A binder at this site has to cover greasy side chains on a set of β-strands while satisfying polar groups and exposed backbone nearby, with acidic loops at the edges. The target is a bacterial Cupin 2 conserved barrel domain-containing protein, and the binder is a nanobody. Every structure and outcome here is a computational prediction, not a measurement.

Target sequence: MTKQALTEPDTIAPLADQASPDMYAELVNTGVSRLARMVMPPGATDAPHRLPEEIVYFIRGGTLSIRLEDGTSVEKEVADGEVMHNGPWTHQVTNAGENEIEAIIFERLDNDIEGADNG

Starting nanobody: QVQLVETGGGLVQTGGSLRLSCKASGRTSSDFVMGWFRQAPGKERDFVAKILVNFDSTTYADSVKGRFTISRDNASNMVYLLMNNLKPEDTAVYYCAALSGDAYDMTRPEAYNYWGQGTQVTVSS

The two are predicted to dock like this:
């Protein structure tokens, strides 16, 4: 039995605000870094999207269910004010809780998604 | 630049337990996925376990399910492999590995960017 990948190896998932403009908005884009805002109502599921290396600050936390690139899913409770450093990665997020989740996402655009330096 | 240092290997009798530790040091996103692999004499490096660090999501090779536990200390960059009910076939050099991005198959050694030098585990009859 094989796990189903979230995307095919030779495709690139769109960025979050391109995939799910109802839940993600670009706030600033400098060409080398980006700031985005995520707002997810209870029960909402976004479209699969790609994130470069990122730092996420949760203004309002909750319970996230995250489907990963390899098709597995994880559930994570995040607190208000929690900070996470992730990626680059491709995933799909569901707000599995009963409250709206809001986060600010800082993205580093100049590392080719996979997190490697330009070397 | 990520450095991975394994400790905790040694000699143990069949049925015994060991806990391996891996400290990841260095900057940035190198600790998105941490994994343990092992290489027995004359064999290829095989997947043992992995953890998605920020999510505590764990995956195990079938041969170790129920006996081995991968975990992370929330307060540190330490990742552990608790090995219970050890068997002679668990004898191998155990390697800690890190992946700083995603891969379509995180159970393959080729997916991982950083490797420790390994720690020997020997399980005697």
């Amino acid at each position: 039995m094989t796990k189903q990948a979230l995307t095919e190896p030779d495709t690139i998932a769109p960025l979050a605000d391109q995939a799910s403009p109802d839940m993600y908005a670009e706030l600033v884009n400098t060409g080398v870094s980006r700031l985005a805002r995520m707002v997810m109502p209870p029960g909402a599921t976004d479209a699969p999207h790609r994130l470069p290396e990122e730092i996420v600050y949760f203004i309002r936390g909750g319970t996230l269910s995250i489907r990963l690139e390899d098709g597995t899913s994880v559930e994570k409770e995040v607190a208000d004010g929690e900070v996470m450093h992730n990626g680059p990665w491709t995933h799909q997020v569901t707000n599995a809780g009963e409250n709206e989740i809001e986060a600010i996402i800082f993205e580093r655009l100049d590392n080719d998604i996979e997190g490697a330096d330009n070397g | 630049q990520v450095q991975l240092v394994e400790t905790g290997g040694g000699l143990v009798q069949t049925g015994g337990s060991l806990r391996l530790s891996c400290k990841a040091s260095g900057r940035t996103s190198s600790d998105f996925v941490m994994g343990w692999f092992r290489q027995a004499p004359g064999k290829e490096r095989d997947f043992v376990a992995k953890i998605l660090v920020n999510f505590d999501s764990t995956t195990y090779a079938d041969s170790v399910k129920g006996r081995f536990t991968i975990s992370r200390d929330n307060a540190s960059n330490m990742v552990y492999l608790l090995m219970n009910n050890l068997k002679p076939e668990d004898t191998a050099v155990y390697y800690c590995a890190a992946l700083s991005g995603d891969a379509y198959d995180m159970t393959r050694p080729e997916a991982y960017n950083y490797w420790g030098q390994g720690t020997q585990v020997t399980v005697s009859s």

Numbering runs sequentially along each chain, with no antibody scheme. All substitutions are in the binder, and each variant is built on and compared with the running best, initially the starting design.

## Variant 1: N54D

N54 in CDR2 hydrogen-bonds to target N86 and the backbone of target H85, while its own backbone bonds to target K76. With aspartate here, the design ranks lower and has no reliable pose. Aspartate lacks the amide's hydrogen-bond donor and adds a charge, either of which could upset this network.

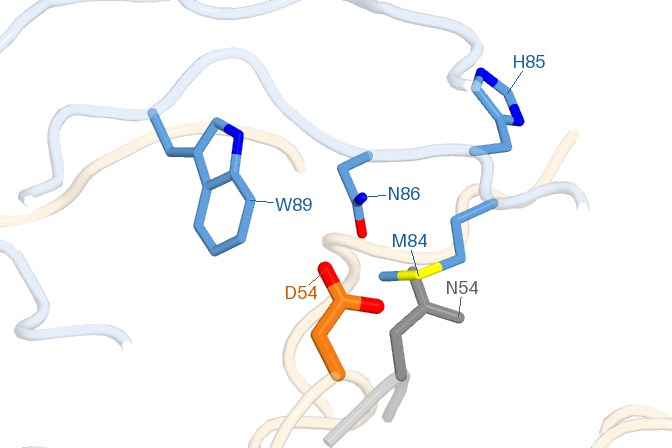
N54D overlaid on the earlier pose near target H85 and N86, with the old side chain gray, the new one orange and target residues blue. Only one of the repeated predictions is pictured each time, with dashes for its possible hydrogen bonds; the text goes by what most predictions agree on, which may be fewer bonds.

## Variant 2: Y104T

Y104 in CDR3 lies against target A5, T7 and P9. Threonine leaves the ranking about level, so it is not kept. It makes no lasting target contact, though binder N54 now meets target M84 and binder D102 forms a salt bridge with target R50. The ring appears dispensable, or else these gains offset its loss.

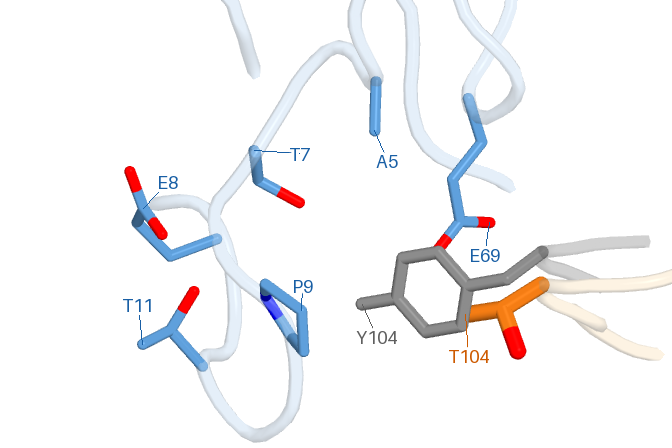
Y104T with target A5, T7, P9 and E69.

## Variant 3: S57M and G101N

S57 in CDR2 grazes target V74, and G101 in CDR3 grazes target P88. The pair is predicted to diminish binding. No dependable pose emerges; either larger side chain might crowd the interface, but their effects cannot be separated.

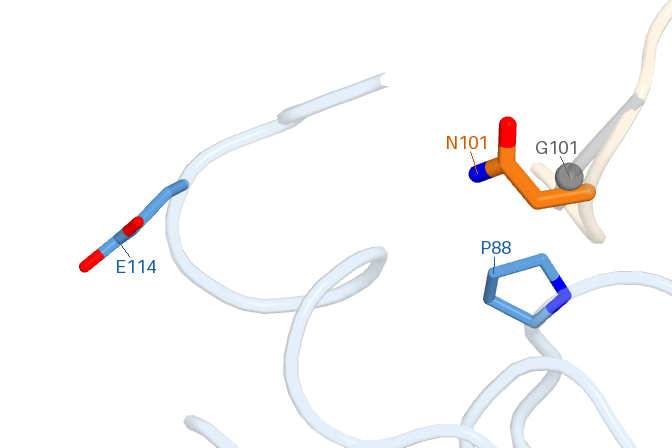
G101N with target P88 and E114.

## Variant 4: G101F

G101, lightly touching target P88, now changes alone. This variant ranks lower, and its placement is uncertain. Both variants that replace the glycine lose ground, suggesting that the loop needs its flexibility or has little room here.

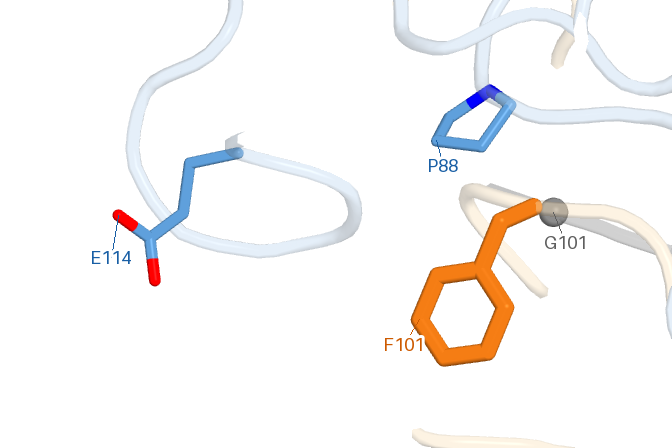
G101F with target P88 and E114.

## Variant 5: S29L and D102G

S29 in CDR1 brushes target H85. D102 in CDR3 rests against target W89 and hydrogen-bonds to the backbone of target T90, but sits near the like charge of target E69. The double substitution is predicted to bind worse, with no trustworthy pose. Glycine would relieve the repulsion while giving up side-chain contacts, though the leucine could equally be responsible.

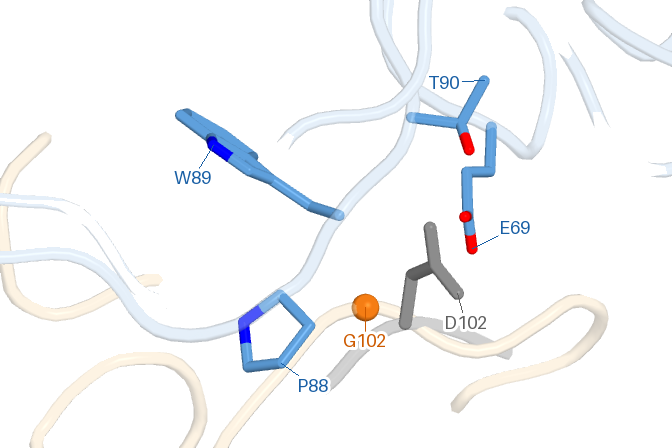
D102G with target E69, W89 and T90.

## Variant 6: S100A and D102Y

S100 in CDR3 skims target G87 and P88, while D102 lies against target W89, bonded to T90 and close to E69. The variant ranks far higher and becomes the running best, carrying both substitutions forward.

A100 keeps the same faint contacts. Y102 hydrogen-bonds to target N86, covers N86, G87 and W89, and forms a backbone-to-backbone hydrogen bond with target P88. The pose shifts, bringing binder F32 onto target H85, N86 and G87 and loosening binder L52 from target L68. A neutral ring that both packs and hydrogen-bonds plausibly suits this loop better than a carboxylate, although this variant alone cannot assign the credit.

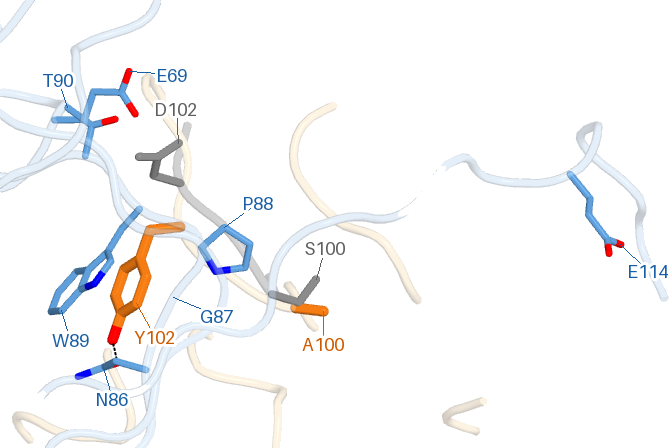
D102Y and S100A with target E69, N86, G87, P88 and W89.

## Variant 7: Y104S

In the shifted pose, Y104 contacts target A5, P9 and E69. Serine is predicted to boost binding and joins the running best. Only the contact with E69 remains. A smaller residue may let CDR3 settle more easily, but threonine made no difference in the earlier background, so any benefit may depend on the pose or on serine itself.

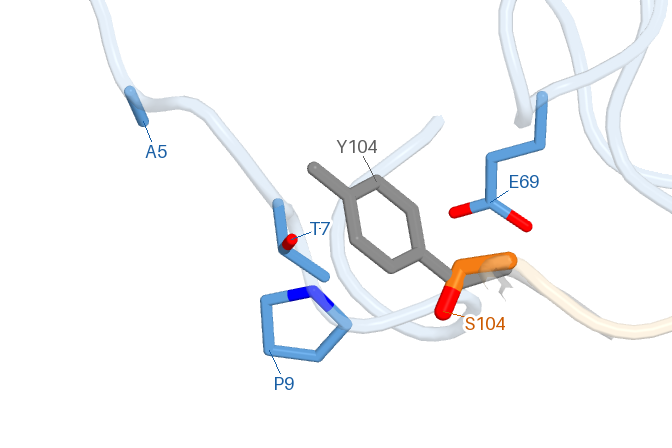
Y104S with target A5, P9 and E69.

## Variant 8: Y102D and S104T

Y102 engages the target from N86 to W89, and S104 touches target E69. Changing both is predicted to bind far worse. The model finds no convincing pose. Losing the ring is the likelier cause, though threonine is not cleared.

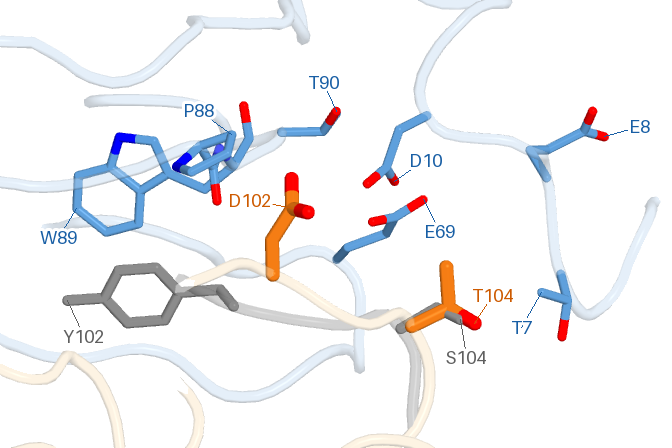
Y102D and S104T overlaid on the earlier pose, with target E69, P88, W89 and T90.

## Variant 9: Y102D

Y102, with its bonds to target N86 and P88, reverts alone to aspartate. The design ranks far lower and again lacks a settled pose. Threonine is therefore not needed to explain the previous loss, and A100 and S104 cannot sustain the improvement without the tyrosine.

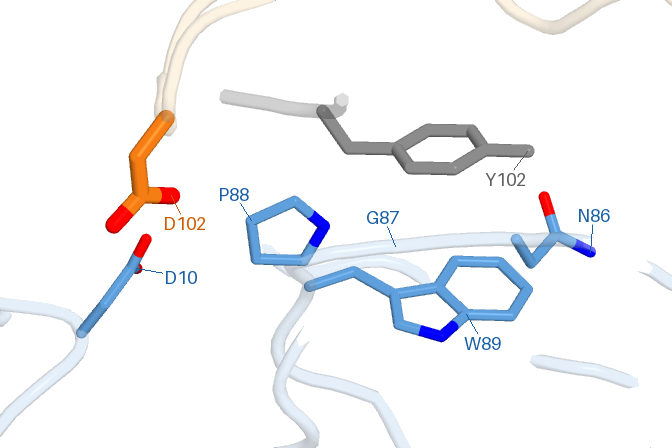
Y102D overlaid on the earlier pose, with target N86, G87, P88 and W89.

## Variant 10: K50H

Binder K50 in CDR2 has no persistent contact with the target. Histidine leaves predicted binding essentially unchanged and is not retained. It makes no lasting contact either, which probably explains the tolerance.

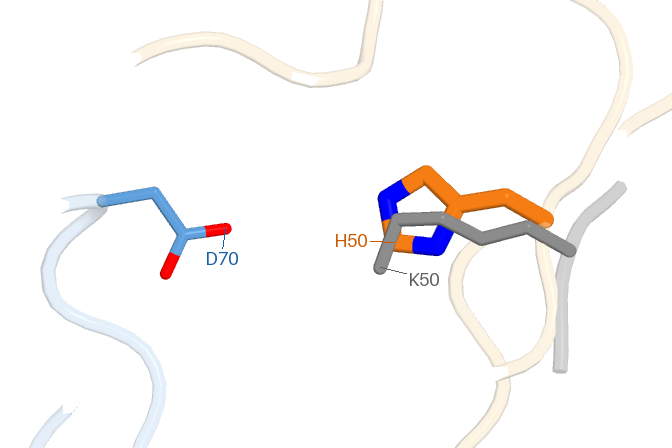
K50H with target D70.

## Variant 11: Y102R

Arginine replaces the Y102 ring that covers target N86, G87 and W89. Predicted binding is greatly diminished, and no reliable pose remains. Since both acidic and basic replacements do poorly, the site probably favors tyrosine's shape and hydrogen bonding over charge of either sign.

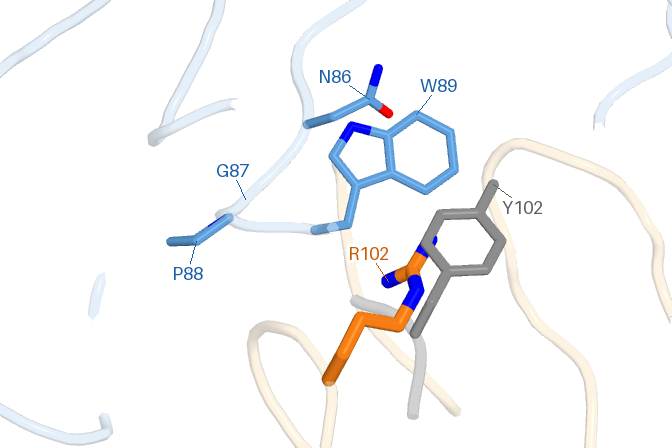
Y102R with target N86, G87, P88 and W89.

## Variant 12: S30G

S30 in CDR1 hydrogen-bonds to target E53. The glycine variant ranks about the same, so serine stays. G30 only brushes target H85, but neighboring binder S29 now leans on H85 and hydrogen-bonds to it, perhaps compensating for the lost bond.

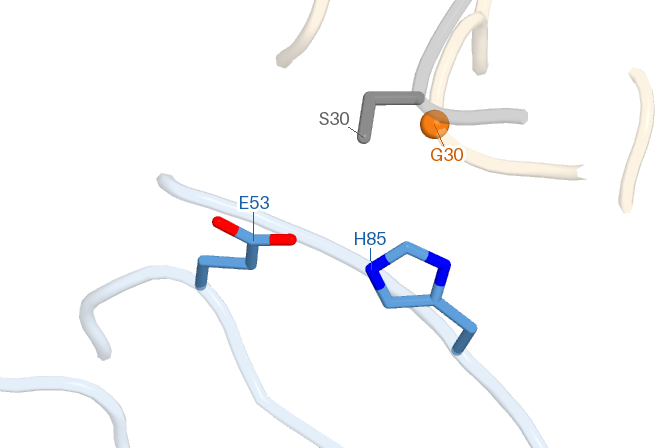
S30G with target E53 and H85.

## Variant 13: F55D

F55 in CDR2 nestles among target I66, V74, K76, M84 and W89. Aspartate is predicted to bind much worse. The complex has no credible pose, probably because a small charged group cannot fill this largely hydrophobic patch and is costly to bury, even beside a lysine.

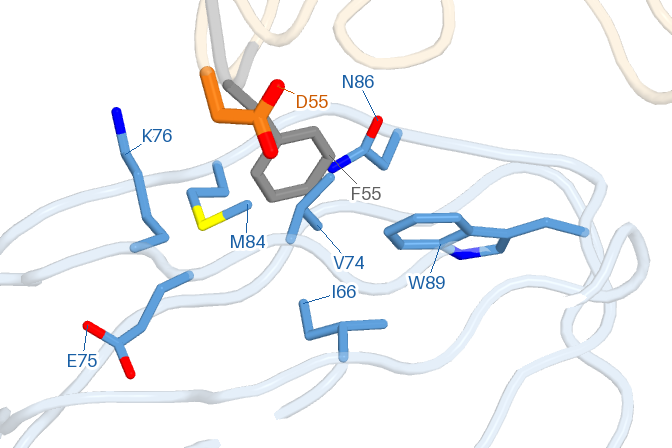
F55D overlaid on the earlier pose, with target I66, V74, K76, M84 and W89.

## Variant 14: M106A

M106 in CDR3 makes only glancing contact with target L68 and D70. With alanine, the design ranks far lower. A106 has no stable target contact, but so small a change does not explain the drop. Methionine may support the conformation of CDR3.

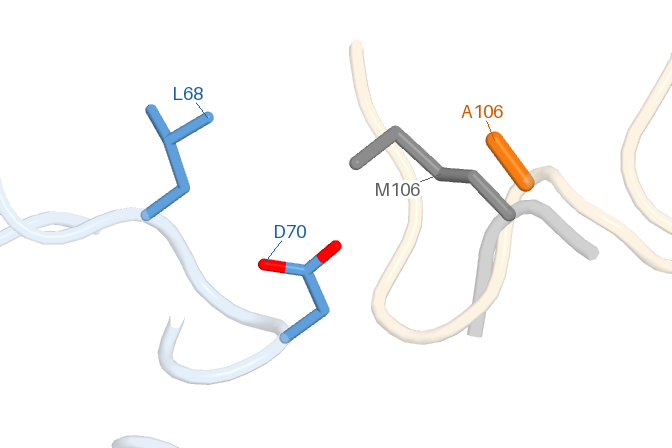
M106A with target L68 and D70.

## Variant 15: F32M and S104A

F32 in CDR1 lies over target H85, N86 and G87, and S104 touches target E69. Together the substitutions are predicted to diminish binding sharply.

A104 still meets E69, whereas M32 makes no lasting contact. The pose shifts, and binder D31 comes against target N86 and hydrogen-bonds to the G87 backbone. Meanwhile binder S30, F55 and Y102 lose their contacts with target E53, M84 and G87, respectively. The missing ring is the likelier cause, but neither substitution is tested alone.

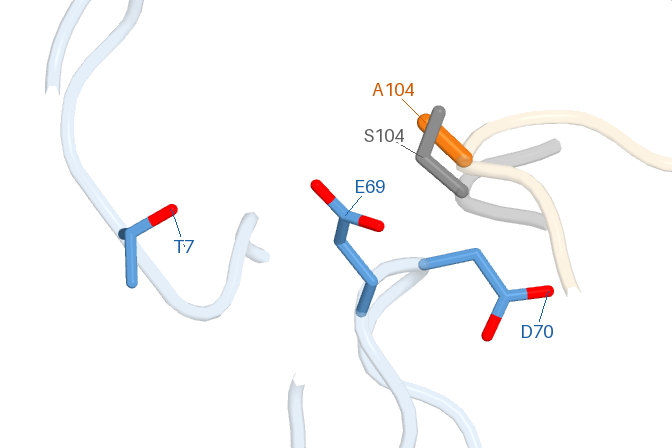
S104A with target T7, E69 and D70.

## Variant 16: L52F and F55Y

L52 in CDR2 grazes target L68 and V74, while F55 occupies the patch formed by target I66, V74, K76, M84 and W89. This pair ranks far lower, with no dependable pose. A ring at 52 could crowd the strands, or a hydroxyl at 55 could be buried without a partner; the two remain unresolved.

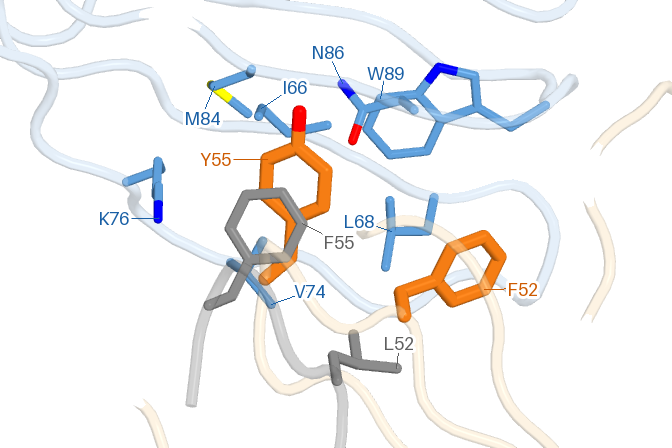
F55Y and L52F with target I66, L68, V74, M84 and W89.

## The resulting design

The overall best is variant 7, carrying S100A, D102Y and Y104S. It ranks far higher than the start, and its predicted interface is moderately confident.

Final nanobody: QVQLVETGGGLVQTGGSLRLSCKASGRTSSDFVMGWFRQAPGKERDFVAKILVNFDSTTYADSVKGRFTISRDNASNMVYLLMNNLKPEDTAVYYCAALAGYASDMTRPEAYNYWGQGTQVTVSS

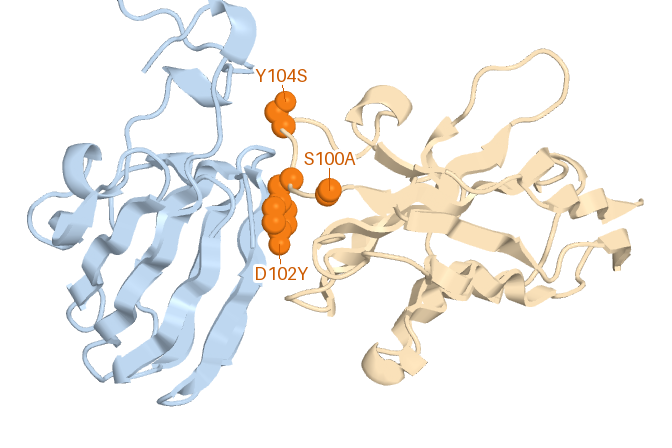
The whole final complex, with the target pale blue, the binder pale orange and side chains that differ from the start as orange spheres.

## What this target wants

The predictions favor aromatic binder residues around the target's M84–W89 stretch: phenylalanine at 55 in the hydrophobic patch, tyrosine at 102 bonding to target N86 and P88, and probably phenylalanine at 32 over target H85 to G87. Binder position 54 favors a neutral amide for its hydrogen bonds. Small serine suits 104 beside target E69, while glycine at 101 and methionine at 106 are best kept despite their slight contacts. Binder positions 30 and 50 tolerate the replacements tried.

The predictions disfavor aspartate at binder positions 54 and 55, charge of either sign at 102, bulk at 101, and enlarging 52 and 55 together.